# Fitting an antibody to an acidic site on a DUF6894 protein

How can a binder cover a patch of alanines when carboxylates lie beside it? Small nonpolar side chains call for close packing, while charged groups are costly to take out of water unless they receive a polar partner. This is the problem posed by a largely helical site on a DUF6894 domain-containing protein from Mesorhizobium.

Target sequence: MALYYFDVRDNDRLFPDDEGTRLAGGLNAARAEAFAALADYVREIAPPDRRCCLAIEVRDEHSQPILKATMTFEFELIGRQI

The binder is an antibody Fv, made of heavy chain (HC) and light chain (LC) variable domains.

Starting design: VH: QVQLQESGPGLVKPSETLSLTCTVSGFSVGRYSGHWVRQAPGKGLEWLGVILRNGRTVYNTPFTSRLTISVDTSKNQFSLKLSSVTAADTAVYYCARSKFPALDHWGQGTLVTVSS VL: EIVLTQSPDFQSVTPKEKVTITCRASQSVFFLLHWYQQKPDQSPKLLIKHEYILESGIPSRFSGSGSGTDFTLTINSLEAEDAATYYCQQSFSYPWTFGQGTKLEIK

This is the structural model for those sequences.
């Protein structure tokens, strides 16, 4: 079990993870957790005008960055406006 | 240490409104999603709904007309109101929080009985 | 809504046996499938999140695996304290849903 921190970045705003999460399985487990956190948070964002960027920035127990999982969502009206 | 605790009346009359409060400590209600789950005696778990950290709510389909979940950040609480109750609403009611999105902490539950 | 079907509904088991509980989803939930343990008169406790990730403080005899629609909770060398009801739960789509539960009893 190792401790990881999963900070949420919503465009330019950072929401630090103060609690952290203990995971068995090292970097592979941290990647799975980051994907799950992205999926969870995408449901909470307001509908973007055209684009949003959501990321999970993972730190180890020494606060060193070790991975970043990013989702970019774009909304585009296509064709004639109906 | 993270704790959740349900409170409210244990007995509610049919057709009235069931009202419960979840008081949390060790975290702020605005930082995590708050959930309500119930369990009828001898039955399985039934997810009722969630209040998301942005204040939006999502309710399970059978409850969309009767269920209201709300949050009071000044008291570090979120609440459940279930209107027009019947005997079928007799259950243990749990509050829980989600993190990424597993229900990682649960209250101890409170039995609510609907009886005349 | 996504239906989760557990098997078996009930199992009587002997200590030190290997126990396998399955959960089948009516559609893919990817790895967003979680397992909870509920002992008599207690609230549920998270055992495994995201298909296979063991929650902190849970004994290593518990493990999970899956394939998007078919998931397995395994208890390697059952202990008496593992007598409980086990639930799977998906968080891929609202409404969130639980399986009907699998009750394990000790012989």
């Amino acid at each position: 079990m190792a401790l990881y921190y999963f900070d949420v970045r919503d465009n330019d705003r950072l929401f630090p993870d103060d609690e952290g999460t203990r995971l068995a399985g090292g970097l592979n487990a941290a990647r799975a957790e980051a994907f799950a956190a992205l999926a969870d948070y995408v449901r909470e964002i307001a509908p973007p005008d055209r684009r949003c960027c959501l990321a999970i920035e993972v730190r180890d127990e020494h606060s060193q960055p070790i991975l970043k999982a990013t989702m970019t969502f774009e909304f585009e009206l296509i064709g004639r406006q109906i | 240490q993270v704790q959740l605790q349900e409170s409210g009346p244990g007995l509610v009359k049919p057709s009235e409104t069931l009202s419960l409060t979840c008081t949390v400590s060790g975290f702020s209600v605005g930082r995590y999603s708050g959930h309500w789950v119930r369990q009828a005696p001898g039955k399985g778990l039934e997810w009722l709904g969630v209040i998301l950290r942005n204040g939006r709510t999502v309710y399970n389909t059978p409850f969309t007309s009767r269920l209201t979940i709300s949050v009071d950040t000044s008291k570090n609480q979120f609440s459940l109101k279930l209107s027009s109750v019947t005997a079928a609403d007799t259950a243990v009611y749990y509050c829980a929080r989600s993190k990424f999105p597993a229900l990682d902490h649960w209250g101890q539950g409170t039995l609510v009985t609907v009886s005349s | 809504e996504i239906v989760l079907t557990q098997s078996p509904d009930f199992q009587s088991v002997t200590p030190k046996e290997k126990v396998t509980i399955t959960c089948r989803a009516s559609q893919s939930v990817f790895f967003l499938l979680h397992w909870y343990q509920q002992k008599p008169d207690q609230s549920p406790k998270l055992l495994i999140k995201h298909e296979y990730i063991l929650e902190s403080g849970i004994p290593s005899r518990f493990s999970g695996s899956g394939s998007g629609t078919d998931f397995t909770l395994t208890i390697n060398s059952l202990e008496a304290e593992d007598a409980a009801t086990y639930y799977c739960q998906q968080s891929f789509s609202y409404p969130w849903t639980f399986g009907q539960g699998t009750k394990l009893e000790i012989k």

Numbering is sequential along each chain. Binder residues carry HC or LC, and unprefixed residues belong to the target. Each mutant is built on and compared with the reference, the best design so far. All structures and binding effects here are computed, not measured.

## LC L54T

With LC L54T in CDR-L2, is binding tightened or loosened?

Result: Neither, by the prediction. Leucine and threonine alike only graze M1, so this position probably contributes little. LC H50 also stops packing against E33, at no evident cost. The reference stays.

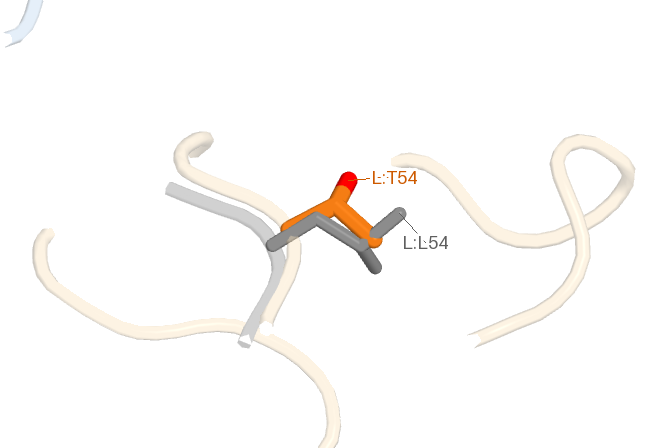
LC L54T, with the old side chain gray and the new one orange; target residues, blue in close-ups, are too distant to appear here. These views use one predicted model apiece and draw its polar contacts as dashes; the description keeps to bonds found in a majority of the models.

## LC-paired HC F100H

Can HC F100H be made in CDR-H3 without losing binding?

Result: Yes, binding is predicted to improve. Phenylalanine lies against F6, E33 and A37. Histidine keeps that packing and adds a hydrogen bond to E33, although HC K99 loses its salt bridge to D17. A flat ring with polar nitrogens plausibly suits a spot that mixes nonpolar surface with a carboxylate. This mutant becomes the reference.

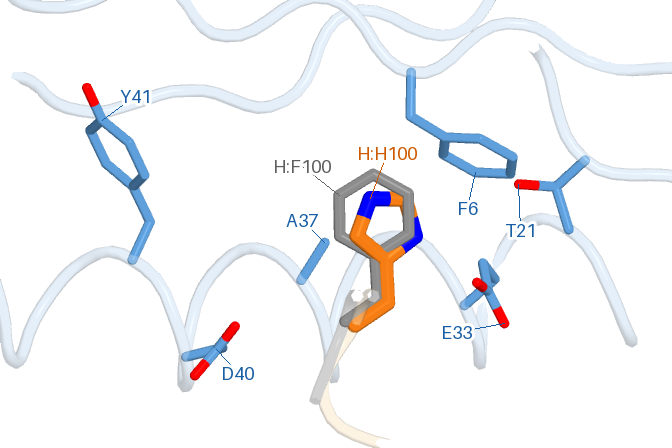
HC F100H with target residues F6, T21, E33, A37, D40 and Y41.

## HC R53V

Will HC R53V, in CDR-H2, let the binder engage the target more strongly?

Result: No, less strongly in the model. Arginine forms salt bridges with D40 and E44 and rests against Y41 and E44. Valine, short and uncharged, hardly reaches E44. The loss of charge pairing and reach likely explains the drop, and arginine stays.

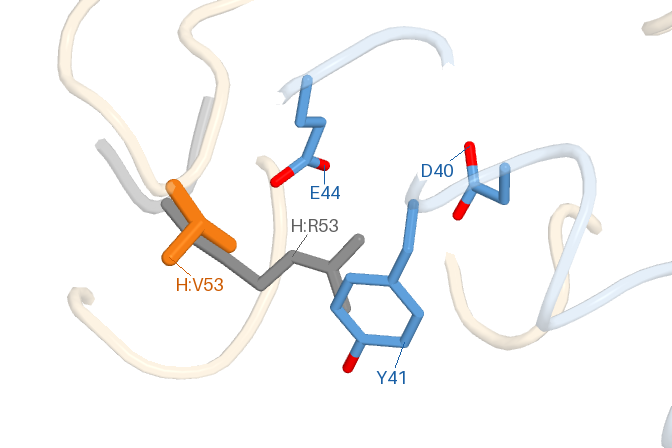
HC R53V with target residues D40, Y41 and E44.

## LC F31W

What consequence does LC F31W, in CDR-L1, have for binding?

Result: Predicted binding becomes weaker. Phenylalanine covers A32, F35 and A36 on the target helix, whereas tryptophan keeps F35 and A36 but loses A32. The larger ring may sit less well against this surface. The edit is dropped.

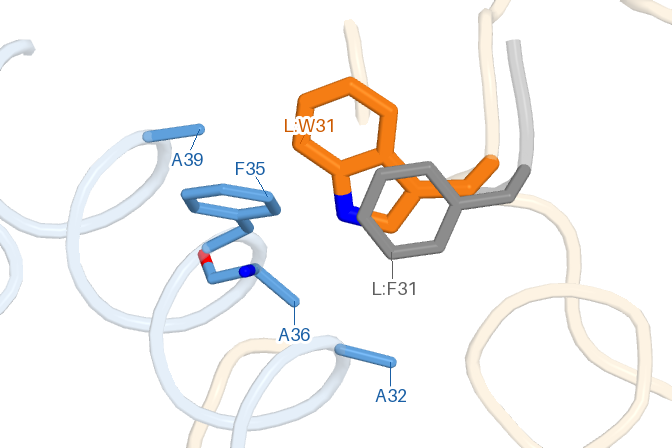
LC F31W with target residues A32, F35, A36 and A39.

## HC R53Y

Does HC R53Y, in CDR-H2, tighten or loosen binding?

Result: It loosens predicted binding greatly. The mutant cannot be placed reliably on the target, so its contacts are unknown. Tyrosine, like valine, lacks the charge to pair with D40 and E44. Its rigid ring may also be hard to accommodate, but that is conjecture. The reference keeps arginine.

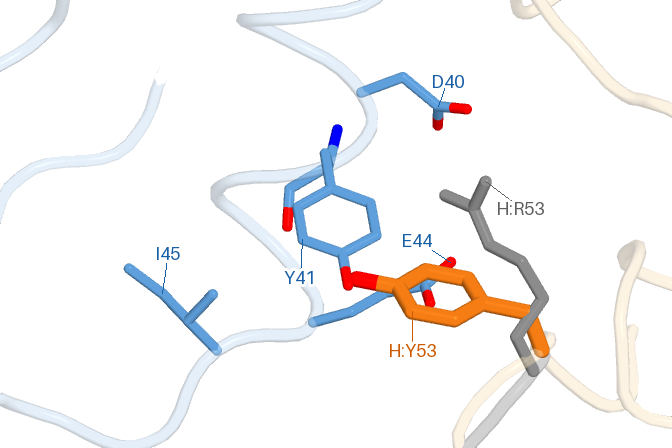
HC R53Y laid onto the reference's pose, with target residues D40, Y41, E44 and I45.

## LC Y52F

Can LC Y52F be made in CDR-L2 without sacrificing binding?

Result: Yes, binding is expected to improve. Tyrosine only brushes N28 and A32, while phenylalanine settles against A29 and A32. Removing the hydroxyl probably lets the ring approach these alanines without burying a polar group. HC R53 loses its packing against Y41, but the balance is favorable and this mutant becomes the reference.

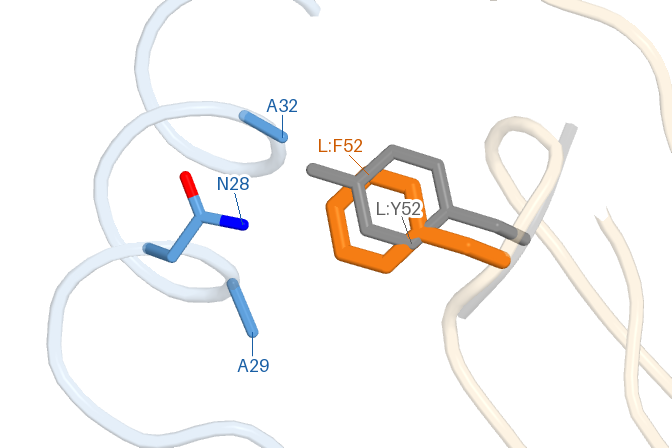
LC Y52F with target residues N28, A29 and A32.

## HC H100F

Will HC H100F, which returns this CDR-H3 position to phenylalanine, make the binder hold more strongly?

Result: No, the computed hold is weaker. The ring still meets F6, E33 and A37, but the hydrogen bond to E33 disappears, as does the packing of LC H50 against E33. Regaining the salt bridge from HC K99 to D17 does not compensate. This supports the inference that E33 benefits from a polar partner here, and histidine stays.

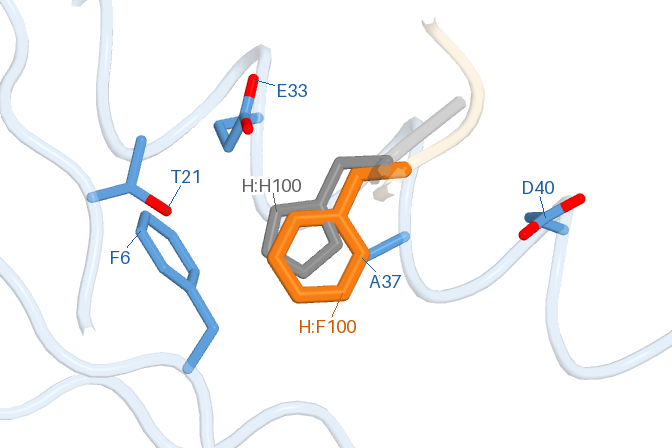
HC H100F with target residues F6, T21, E33, A37 and D40.

## HC R31I

What does HC R31I, in CDR-H1, do to binding?

Result: Predicted binding is essentially unchanged. Arginine donates a hydrogen bond to the backbone of P16, in a target loop, and isoleucine makes no lasting contact. That bond may be worth little more than the bonds to water it replaces. The reference stays.

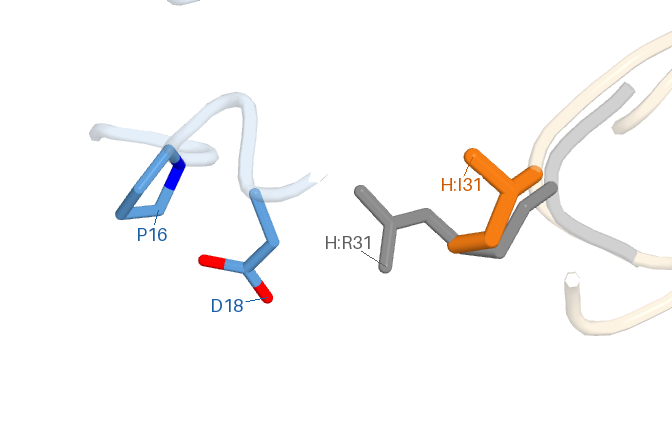
HC R31I with target residues P16 and D18.

## LC F31L

With LC F31L in CDR-L1, is binding tighter or looser?

Result: Seemingly neither, in the model. Leucine keeps A32 and F35 but gives up A36. Elsewhere, HC R53 regains Y41 and the LC S91 backbone loses its hydrogen bond to R43. Taken with the tryptophan mutant, this suggests that fitting against A32 matters more than aromaticity. The reference keeps phenylalanine.

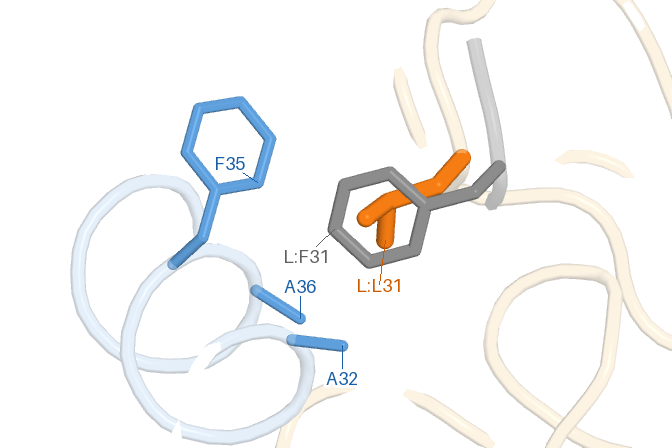
LC F31L with target residues A32, F35 and A36.

## HC P101L

Can CDR-H3 take HC P101L without a loss of binding?

Result: Yes, modelled binding improves. Proline touches A36 and D40, while leucine reaches along the helix to A39, D40 and R43. Its neighbor HC H100 gains packing against A36 and a backbone hydrogen bond to D40, and HC N54 now packs against E44. The longer side chain and the release of proline's backbone constraint may both help the loop settle. This mutant becomes the reference.

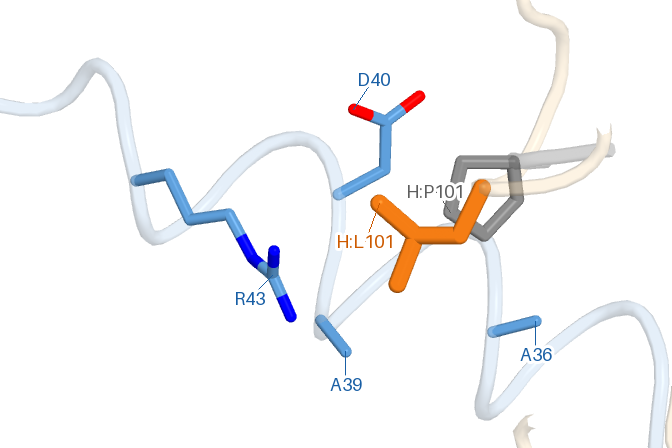
HC P101L with target residues A36, A39, D40 and R43.

## HC R31S

Will HC R31S, in CDR-H1, let the binder engage more strongly?

Result: No, about as strongly, by the prediction. In the current reference this arginine forms a salt bridge with D18, and serine has no stable partner. As with isoleucine, removing the contact costs little, which suggests a peripheral position. The edit is not kept.

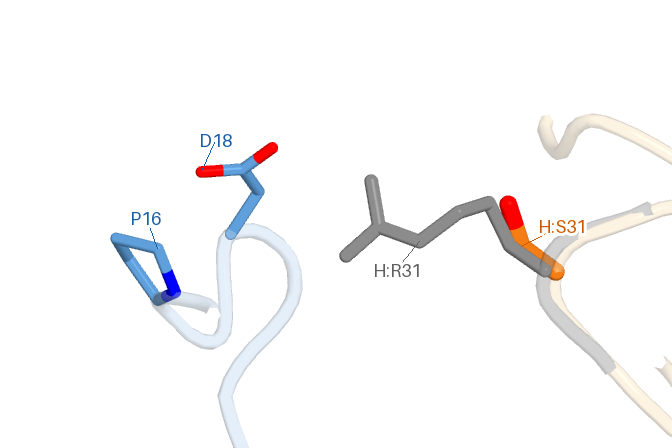
HC R31S with target residues P16 and D18.

## HC R56E

What consequence does HC R56E, in CDR-H2, have for binding?

Result: Computed binding stays about level. Arginine's hydrogen bond to the R43 backbone goes, along with that from HC N54 to the E44 backbone. Glutamate makes no persistent contact and may stay in water, which would explain why a charge reversal is tolerated near an acidic site. The reference stays.

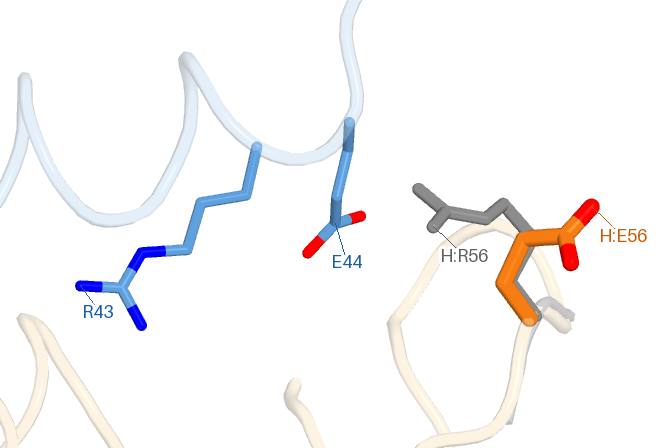
HC R56E with target residues R43 and E44.

## HC Y32H

Is binding tightened or loosened by HC Y32H, in CDR-H1?

Result: Neither, as far as the prediction shows. Tyrosine hydrogen-bonds to E19, which the shorter histidine scarcely reaches. E19 also has HC R97 and HC K99 as partners, perhaps making the tyrosine dispensable. The edit is not carried forward.

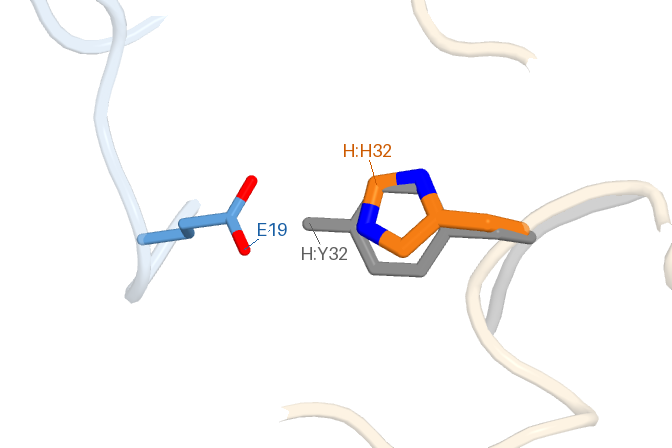
HC Y32H with target residue E19.

## HC R97S

Can HC R97S be made in CDR-H3 without giving up binding?

Result: No, binding is predicted to drop. Serine cannot replace arginine's salt bridge to E19, and the backbone hydrogen bond from HC H100 to D40 also goes. The like charges of HC D104 and E19 are no longer close, but that relief appears insufficient. Arginine may both pair with E19 and support the loop's shape, and it stays.

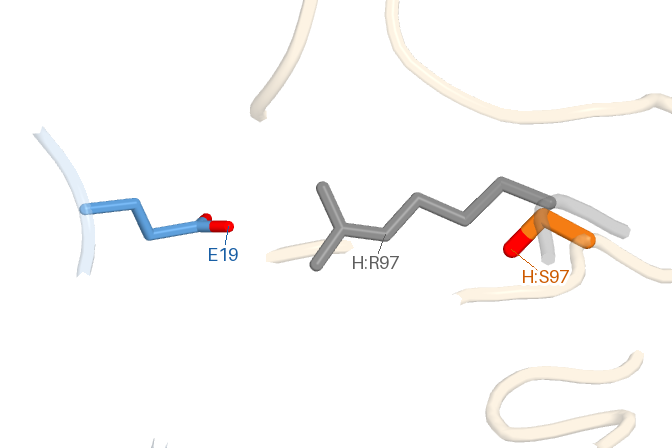
HC R97S with target residue E19.

## LC L32F

Will LC L32F, in CDR-L1, strengthen the binder's grip?

Result: No, the modelled grip is about the same. Leucine contacts A36, and phenylalanine spreads across F35, A36 and A39. However, LC H50 loses its hydrogen bond and packing with E33, so gain and loss may cancel. The reference keeps leucine.

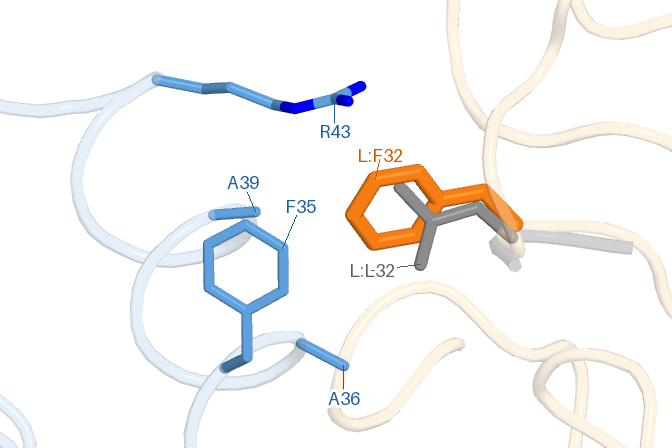
LC L32F with target residues F35, A36, A39 and R43.

## LC S56T

What effect does LC S56T, in CDR-L2, have on binding?

Result: Little or none is predicted. Serine and threonine each just skim M1 and R22, so the added methyl group seems to have nothing to settle against. The reference stays.

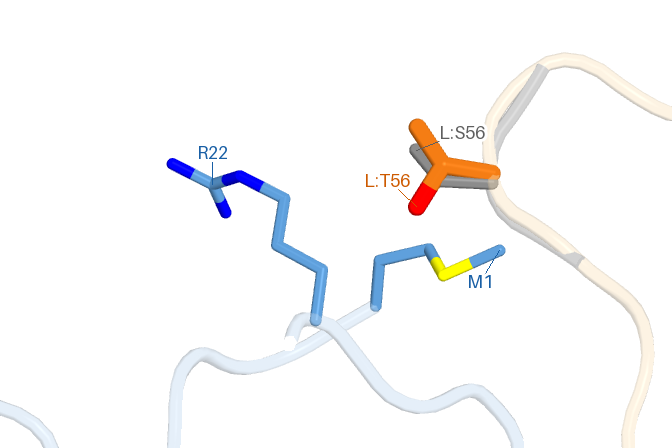
LC S56T with target residues M1 and R22.

## What this target wants from a binder

The best design carries HC F100H/P101L and LC Y52F. It is predicted to bind far better than the start, and its interface is modelled with confidence.

Best design: VH: QVQLQESGPGLVKPSETLSLTCTVSGFSVGRYSGHWVRQAPGKGLEWLGVILRNGRTVYNTPFTSRLTISVDTSKNQFSLKLSSVTAADTAVYYCARSKHLALDHWGQGTLVTVSS VL: EIVLTQSPDFQSVTPKEKVTITCRASQSVFFLLHWYQQKPDQSPKLLIKHEFILESGIPSRFSGSGSGTDFTLTINSLEAEDAATYYCQQSFSYPWTFGQGTKLEIK

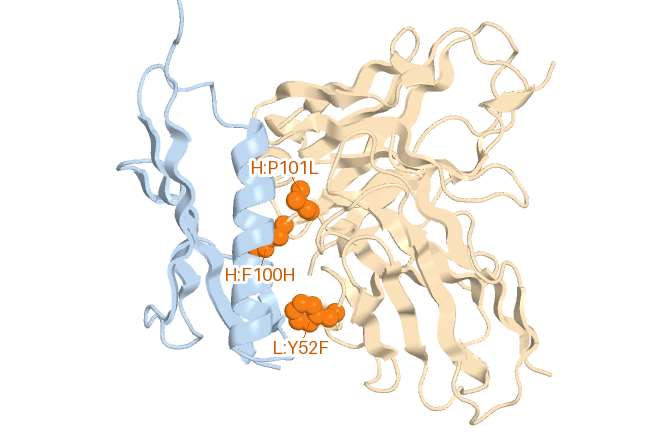
The whole final complex, with the target pale blue, the binder pale orange and the side chains that differ from the start as orange spheres.

The predictions favor specific partners for the target's carboxylates: arginine at HC 53 for D40 and E44, arginine at HC 97 for E19, and histidine at HC 100, which packs like an aromatic ring while hydrogen-bonding to E33. HC K99, LC K49 and LC H50 also meet these acids, although no edit tests them directly.

Along the helix, they favor nonpolar side chains of suitable shape: leucine at HC 101 against A39, D40 and R43, phenylalanine at LC 52 against A29 and A32, and phenylalanine or leucine at LC 31 and LC 32.

They argue against trading HC R53 or HC R97 for the neutral residues tried, enlarging LC 31 to tryptophan, or removing the polar ring at HC 100. The edits tried at HC 31, HC 32, HC 56, LC 54 and LC 56 make little predicted difference, even where a hydrogen bond or salt bridge is lost, so these positions appear to leave the most freedom.